Interviewer: The surface this nanobody covers spans strands and a neighbouring helix of an HPF/RaiA family ribosome-associated protein from Actinomycetota.

The target is: MAWTVTVRVGSRVERERFDDLALALEAIEARGRELERTGPRETVNLRVRRFDPAQQVVARIELSGPERFIANVNGGVDVRGDGAVEAFEGRVRRRVIEQRKGESAYAALRRALSPG

The starting binder is: EVQLVESGGGVVQPGGSLRLSCAASGFTFRLYTLYWYRQAAGIERELIASISVSGSIKYVDSVKGRFTISRDNSENTMYLQMNSLRAEDTGLYYCASSLSLSVPDEGVNPDYWGQGTLVTVSS

Modelled complex:
């Protein structure tokens, strides 16, 4: 089975295919945490300060798959301008995944995609 | 702390083979894209092979068909099997890593570097 992870930071798009969902979710967390620390290009946001930076999504990491079937899973995380991360599921109508007490957005995403 | 330690360099005759190893510690190896760079005298360090988190591989044309990159995530080790070595393959070989999903063609500044291992191909 193939899973696709897509990372969008500004106009840049990175895409990679994984055969292992657990590895894909680990890679999402590693990349997301890096984006939390380094911050997407924050200087661009200064020109539009009429928007609250904490509300602005500056990076999105999406997961879709498995590729073999049309009825596939879609979800991911959004990284906001202040570094906050929020998990979601769905493709067109995205739904926030509610984090449990002490749960990271990444753990919430993993929980939602691996009901197990 | 993070360490990347190359080994396997040495002196070999043209047409010979060498296998380089890069032992890693201090970071989650399986989540990093890994690279081999080489630096010959008088030229800039060049990327010659890379292997992504998912196992996607790229080579520069000059080593395709002769060199094979691989990774063993259970041993935190990357390898470069070098066959049909030529005099122009002489140089310092560095391993490097970055937290990246895709295998970059160019323009990437790796997060971590090894110290290099010398490969000399001479008659």
């Amino acid at each position: 089975m193939a899973w696709t992870v897509t990372v969008r930071v500004g106009s840049r798009v990175e895409r990679e295919r994984f055969d292992d969902l657990a590895l894909a979710l680990e890679a999402i967390e590693a990349r997301g945490r890096e984006l939390e620390r380094t911050g997407p290009r924050e200087t661009v946001n200064l020109r539009v300060r009429r928007f609250d930076p904490a509300q602005q999504v500056v990076a999105r990491i999406e997961l879709s798959g498995p590729e073999r079937f049309i009825a596939n899973v879609n979800g991911g995380v959004d990284v906001r301008g202040d570094g906050a991360v929020e998990a979601f599921e769905g493709r067109v109508r995205r739904r926030v995944i509610e984090q449990r007490k002490g749960e990271s957005a990444y753990a919430a995403l993993r929980r939602a995609l691996s009901p197990g | 702390e993070v360490q990347l330690v190359e080994s396997g360099g040495g002196v070999v005759q043209p047409g010979g083979s060498l296998r380089l190893s890069c032992a890693a510690s201090g970071f989650t190896f399986r989540l990093y894209t890994l690279y081999w760079y080489r630096q010959a005298a008088g030229i800039e360090r060049e990327l010659i092979a890379s292997i992504s988190v998912s196992g996607s591989i790229k080579y520069v044309d000059s080593v395709k068909g002769r060199f094979t990159i691989s990774r063993d995530n259970s041993e935190n080790t990357m390898y470069l099997q070098m066959n049909s070595l030529r005099a122009e393959d002489t140089g310092l070989y560095y391993c490097a890593s970055s937290l990246s999903l895709s295998v970059p063609d160019e323009g990437v500044n790796p997060d971590y570097w090894g110290q290099g291992t010398l490969v000399t191909v001479s008659s």

How do they meet?

Designer: CDR1 meets the helix, while CDR2 and CDR3 reach both helix and strands. Every structure and outcome here is computed, with nothing measured at the bench. Numbering is sequential along each chain. Mutated residues are always the binder's, and their contact partners the target's.

Interviewer: In CDR2, Ser54 and Ser56 hydrogen-bond to Glu16, and Ser54 also touches Phe18 and Arg17's backbone. With serine 54 to methionine and serine 56 to glycine, should we expect improvement?

Designer: No, expect a decline. No reliable pose emerges, possibly because both hydroxyls facing Glu16 are gone.

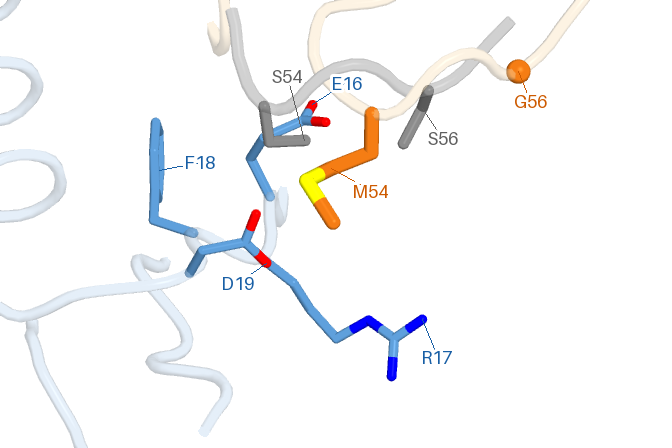
Serine 54 to methionine and serine 56 to glycine, old side chains gray and new orange, with target Glu16, Arg17 and Phe18 in blue. Only one of the repeated predictions is pictured each time, with dashes for its possible hydrogen bonds; the text follows the consensus of the predictions, so the two can differ.

Interviewer: CDR1's Arg30 forms a salt bridge with Glu26, and CDR2's Ser52 hydrogen-bonds to Glu16. How would arginine 30 to leucine with serine 52 to aspartate change engagement?

Designer: It weakens predicted engagement, leaving the placement uncertain. Losing the bridge or putting an acid beside Glu16 could be responsible.

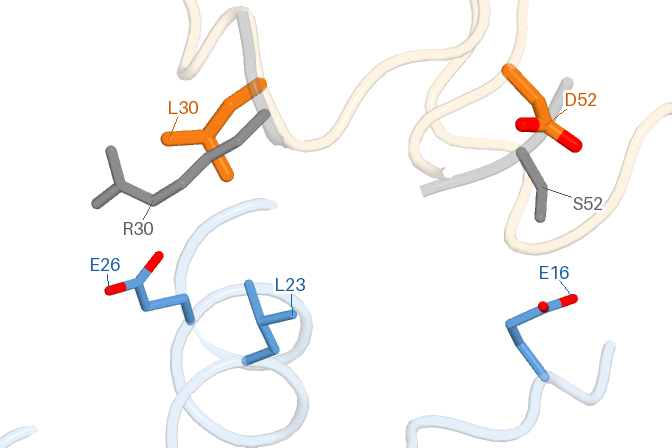
Arginine 30 to leucine and serine 52 to aspartate, with target Glu16 and Glu26.

Interviewer: In CDR3, Leu99 rests against Ala30 and Glu34, while Val103, Val108 and Asn109 lack steady contacts. Do leucine 99 to isoleucine, valine 103 to leucine, valine 108 to proline and asparagine 109 to lysine make it stick better?

Designer: No, predicted binding worsens. Without a dependable pose, I cannot single out a cause.

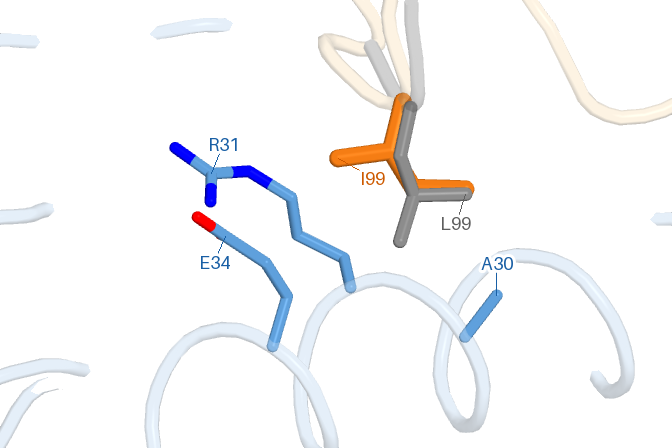
Leucine 99 to isoleucine, with target Ala30, Arg31 and Glu34.

Interviewer: Should we expect improvement from serine 56 to tyrosine, replacing a partner of Glu16?

Designer: No, expect a decline. The complex is poorly defined; perhaps the ring is hard to accommodate in this version of the binder.

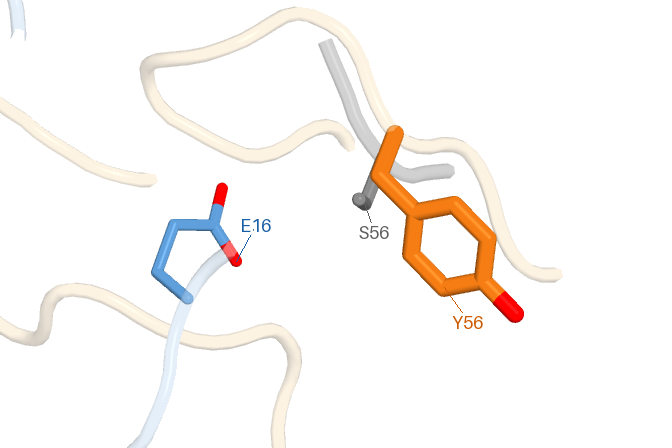
Serine 56 to tyrosine, with target Glu16.

Interviewer: How would serine 54 to glutamine, beside Glu16, Arg17 and Phe18, affect engagement?

Designer: Modelled engagement weakens, with no clear pose. Glutamine can hydrogen-bond, but is probably too long to copy serine's geometry.

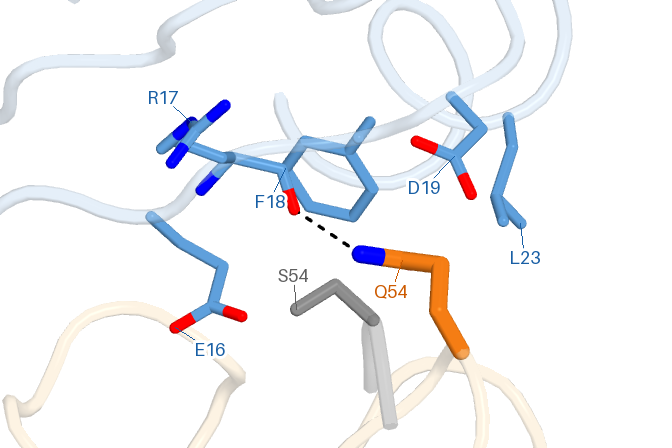
Serine 54 to glutamine, with target Glu16, Arg17 and Phe18.

Interviewer: Ser52 and Ser54 hold Glu16. In CDR3, Leu101 lies against Val5 and Val7, and Ser102 grazes Glu14 through Glu16. Do serine 52 to arginine, serine 54 to isoleucine, leucine 101 to isoleucine and serine 102 to isoleucine help binding?

Designer: No, binding is predicted to worsen. The mutant has no settled placement, plausibly because it gives up the hydroxyls that reach Glu16 from positions 52 and 54.

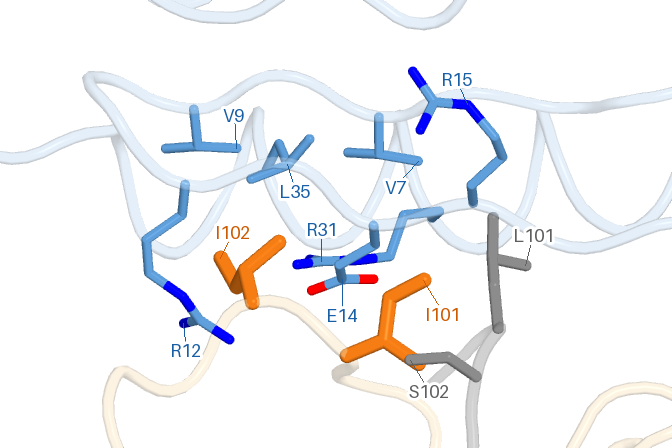
Leucine 101 to isoleucine and serine 102 to isoleucine, overlaid on the earlier pose, with target Val7, Glu14 and Arg15.

Interviewer: CDR3's Asp111 sits near the similarly charged Glu34. With aspartate 111 to asparagine, should the binder improve?

Designer: Yes, a large improvement is expected, making this the incumbent, the design that further mutations build on. Asn111 only brushes Glu34, so the likely benefit is relief from repulsion with little change in shape.

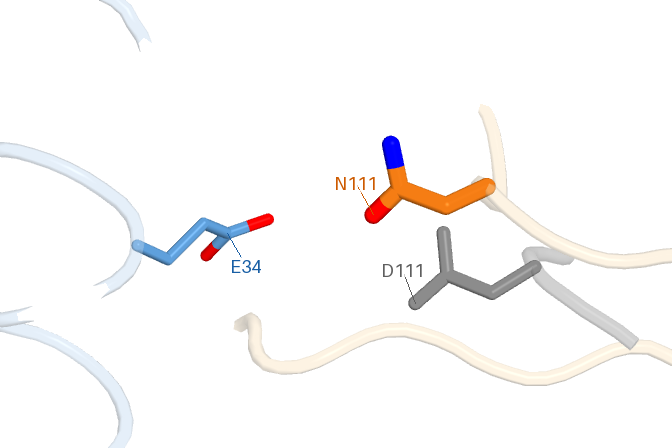
Aspartate 111 to asparagine, with target Glu34.

Interviewer: Ser56 still bonds to Glu16. How would serine 56 to tyrosine change engagement now?

Designer: Predicted engagement falls sharply, and the pose is unreliable. Asn111 is apparently not enough to make tyrosine acceptable.

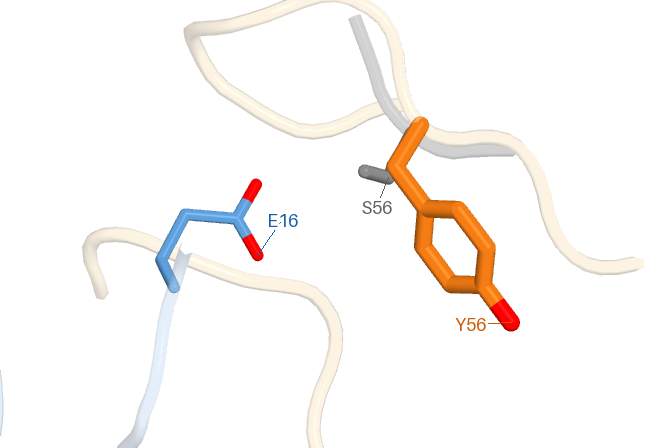
Serine 56 to tyrosine, overlaid on the earlier pose, with target Glu16.

Interviewer: CDR3's Val103 and Asp105 have no lasting contacts. Do valine 103 to leucine and aspartate 105 to phenylalanine make it stick better?

Designer: No, computed binding is far worse, with no trustworthy pose. The contacts do not explain this.

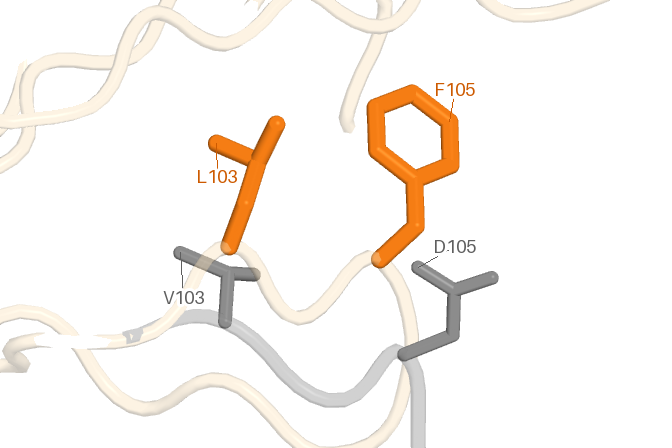
Valine 103 to leucine and aspartate 105 to phenylalanine, with no target residue near enough to draw.

Interviewer: Val53 touches Phe18 and Leu23, Ser56 bonds to Glu16, Ser100 skims Glu14 and Arg31, and Gly107 has no steady partner. Should we expect gains from valine 53 to isoleucine, serine 56 to tyrosine, serine 100 to arginine and glycine 107 to asparagine?

Designer: Yes, improvement is expected, and all four join the incumbent. Ile53 keeps valine's partners, Tyr56 lies against Glu16 and Arg17, and Arg100 forms a salt bridge with Glu14 despite nearby Arg12. Asn107 stays unengaged, while binder Ser54 adds a backbone hydrogen bond to Glu16. Tyrosine's value seems to depend on its companions, though no mutation earns sole credit.

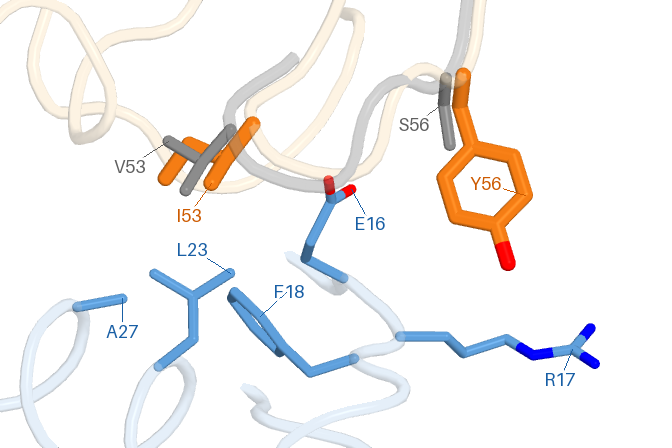
Valine 53 to isoleucine and serine 56 to tyrosine, with target Glu16, Arg17, Phe18 and Leu23.

Interviewer: How would tyrosine 56 to asparagine, taking that ring off Glu16 and Arg17, change engagement?

Designer: It weakens in the prediction. Asn56 hydrogen-bonds to Glu16, but binder Ile53 loses Leu23 and Ser54 loses its added backbone bond. The ring may now help seat CDR2.

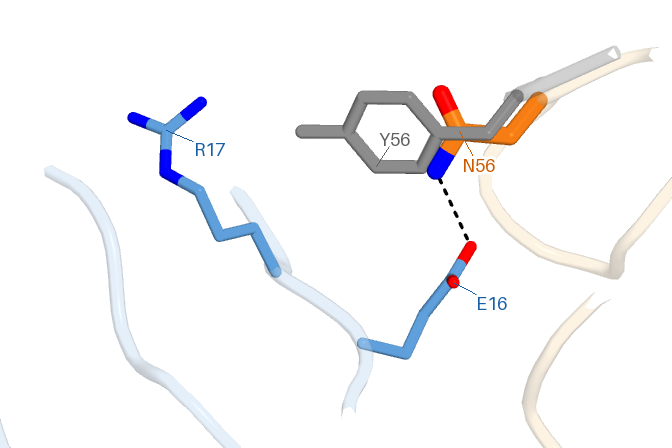
Tyrosine 56 to asparagine, with target Glu16 and Arg17.

Interviewer: Tyr56 covers Glu16 and Arg17, Leu101 covers Val5 and Val7, and Asp105 and Val108 lack steady partners. Do tyrosine 56 to isoleucine, leucine 101 to phenylalanine, aspartate 105 to phenylalanine and valine 108 to proline improve binding?

Designer: No, predicted binding is much worse. Phe101 touches more of the target, but Ile56 scarcely reaches Glu16 and binder Ile53 loses Leu23. Looser CDR2 packing may outweigh the added contact.

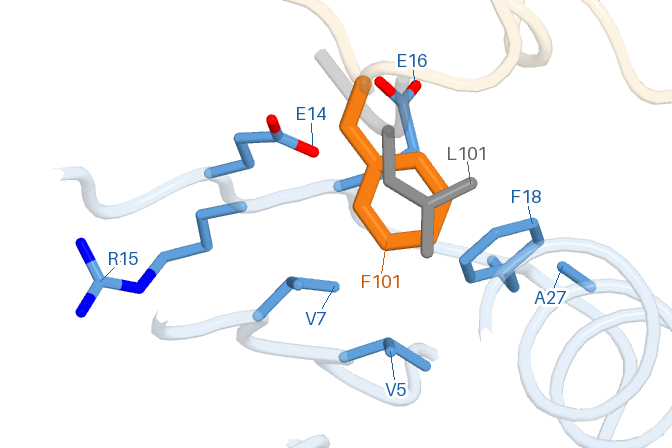
Leucine 101 to phenylalanine, with target Val5, Val7, Glu14 and Ala27.

Interviewer: Tyr56 meets Glu16 and Arg17, Leu99 meets Ala30 and Glu34, Arg100 pairs with Glu14, and Asn109 is unengaged. Should tyrosine 56 to threonine, leucine 99 to isoleucine, arginine 100 to serine and asparagine 109 to lysine bring improvement?

Designer: No, expect a steep decline. Thr56 bonds to Glu16 and Ile99 adds Arg31, but that probably cannot replace the ring and salt bridge.

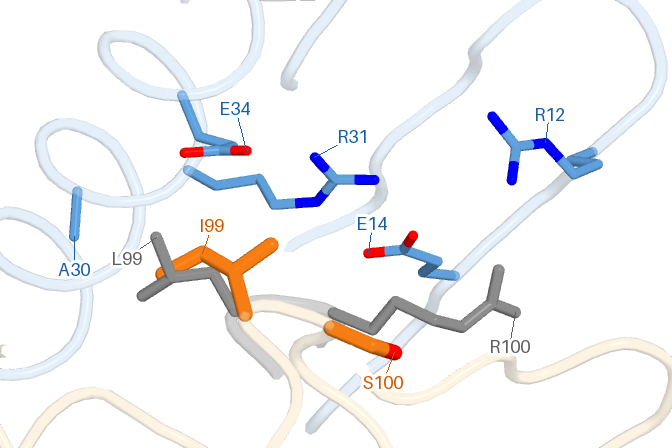
Leucine 99 to isoleucine and arginine 100 to serine, with target Glu14, Ala30, Arg31 and Glu34.

Interviewer: Ser54 bonds to Glu16 and Arg17's backbone, and Ser102 grazes Glu14 through Glu16. How would serine 54 to asparagine with serine 102 to valine alter engagement?

Designer: Modelled engagement drops greatly, with no convincing pose. This again suggests position 54 needs serine's small size, although Val102 may contribute.

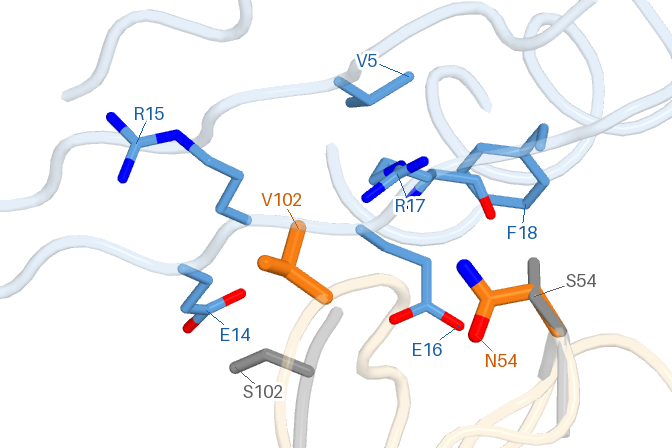
Serine 54 to asparagine and serine 102 to valine, overlaid on the earlier pose, with target Glu14 through Phe18.

Interviewer: Ile53 contacts Phe18 and Leu23, Tyr56 and Arg100 the strand, and Leu99 the helix. Do isoleucine 53 to valine, tyrosine 56 to threonine, leucine 99 to isoleucine and arginine 100 to serine tighten binding?

Designer: No, it is predicted to be far worse. Thr56 bonds to Glu16 and Ile99 keeps leucine's partners, but Val53 misses Leu23 and Ser100 cannot form the salt bridge. Lost packing and charge pairing are plausible causes.

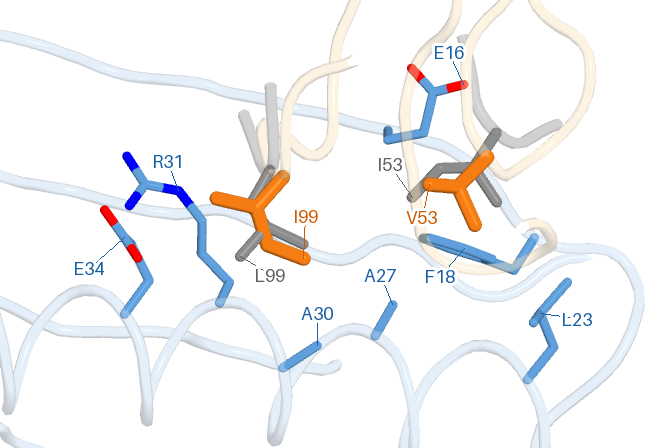
Leucine 99 to isoleucine and isoleucine 53 to valine, with target Phe18, Leu23, Ala30 and Glu34.

Interviewer: Arg100 pairs with Glu14 but lies near Arg12, and Asp105 has no steady contact. With arginine 100 to aspartate and aspartate 105 to isoleucine, should we expect improvement?

Designer: Yes, improvement is expected, giving a new incumbent. Asp100 forms salt bridges with Arg12 and Arg31, which may outweigh its closeness to Glu14 and Glu34. Binder Asn107 gains a backbone hydrogen bond to Arg12. Ile105 finds no steady partner, but its effect cannot be separated.

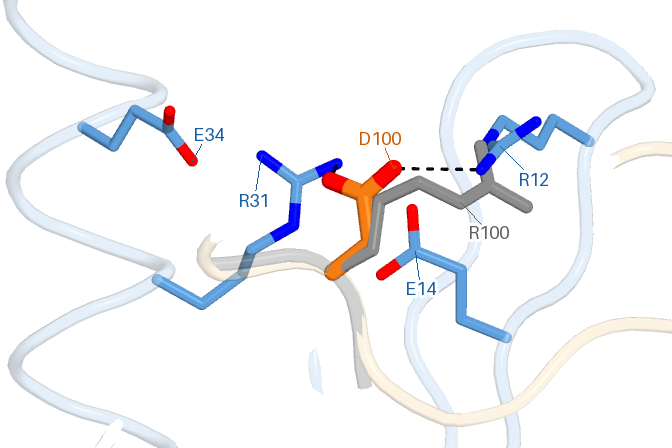
Arginine 100 to aspartate, with target Arg12, Glu14, Arg31 and Glu34.

Interviewer: Leu101 now nestles against Val5, Val7, Glu14 and Glu16, while Asn109 brushes Arg12 and Arg41. Do leucine 101 to arginine and asparagine 109 to tyrosine make it stick better?

Designer: No, computed binding is far worse and the placement uncertain. Pressing a charge against those valines is probably costly, though Tyr109 could also matter.

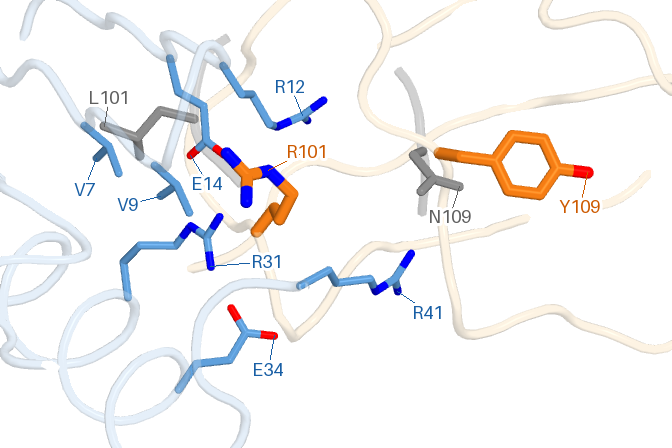
Leucine 101 to arginine and asparagine 109 to tyrosine, overlaid on the earlier pose, with target Val7, Arg12, Glu14 and Arg41.

Interviewer: Which design comes out best overall?

Designer: The one carrying Ile53, Tyr56, Asp100, Ile105, Asn107 and Asn111. It is predicted to be far better than the start, with a confidently modelled interface.

Its sequence is: EVQLVESGGGVVQPGGSLRLSCAASGFTFRLYTLYWYRQAAGIERELIASISISGYIKYVDSVKGRFTISRDNSENTMYLQMNSLRAEDTGLYYCASSLDLSVPIENVNPNYWGQGTLVTVSS

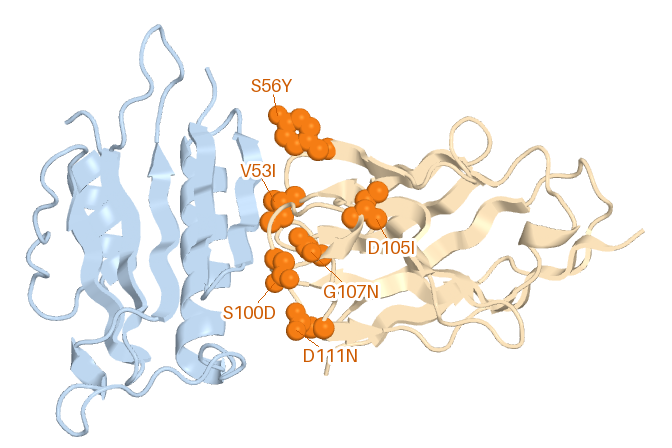
The whole final complex, target pale blue and binder pale orange, with side chains that differ from the start as orange spheres.

Interviewer: What does this target want from a binder?

Designer: The predictions favor small hydroxyls at binder positions 52 and 54 for target Glu16, and aliphatic side chains on the hydrophobic patches: Ile53 on Phe18 and Leu23, Leu99 on Ala30, and Leu101 on Val5 and Val7. They favor keeping binder Arg30 opposite Glu26, an acid at 100 between Arg12 and Arg31, and a neutral amide at 111 near Glu34, the only gain traced to a single mutation. Tyr56 is favored only alongside its companion mutations. The predictions argue against enlarging Ser54 and, less directly, against placing a charge at 52 or 101.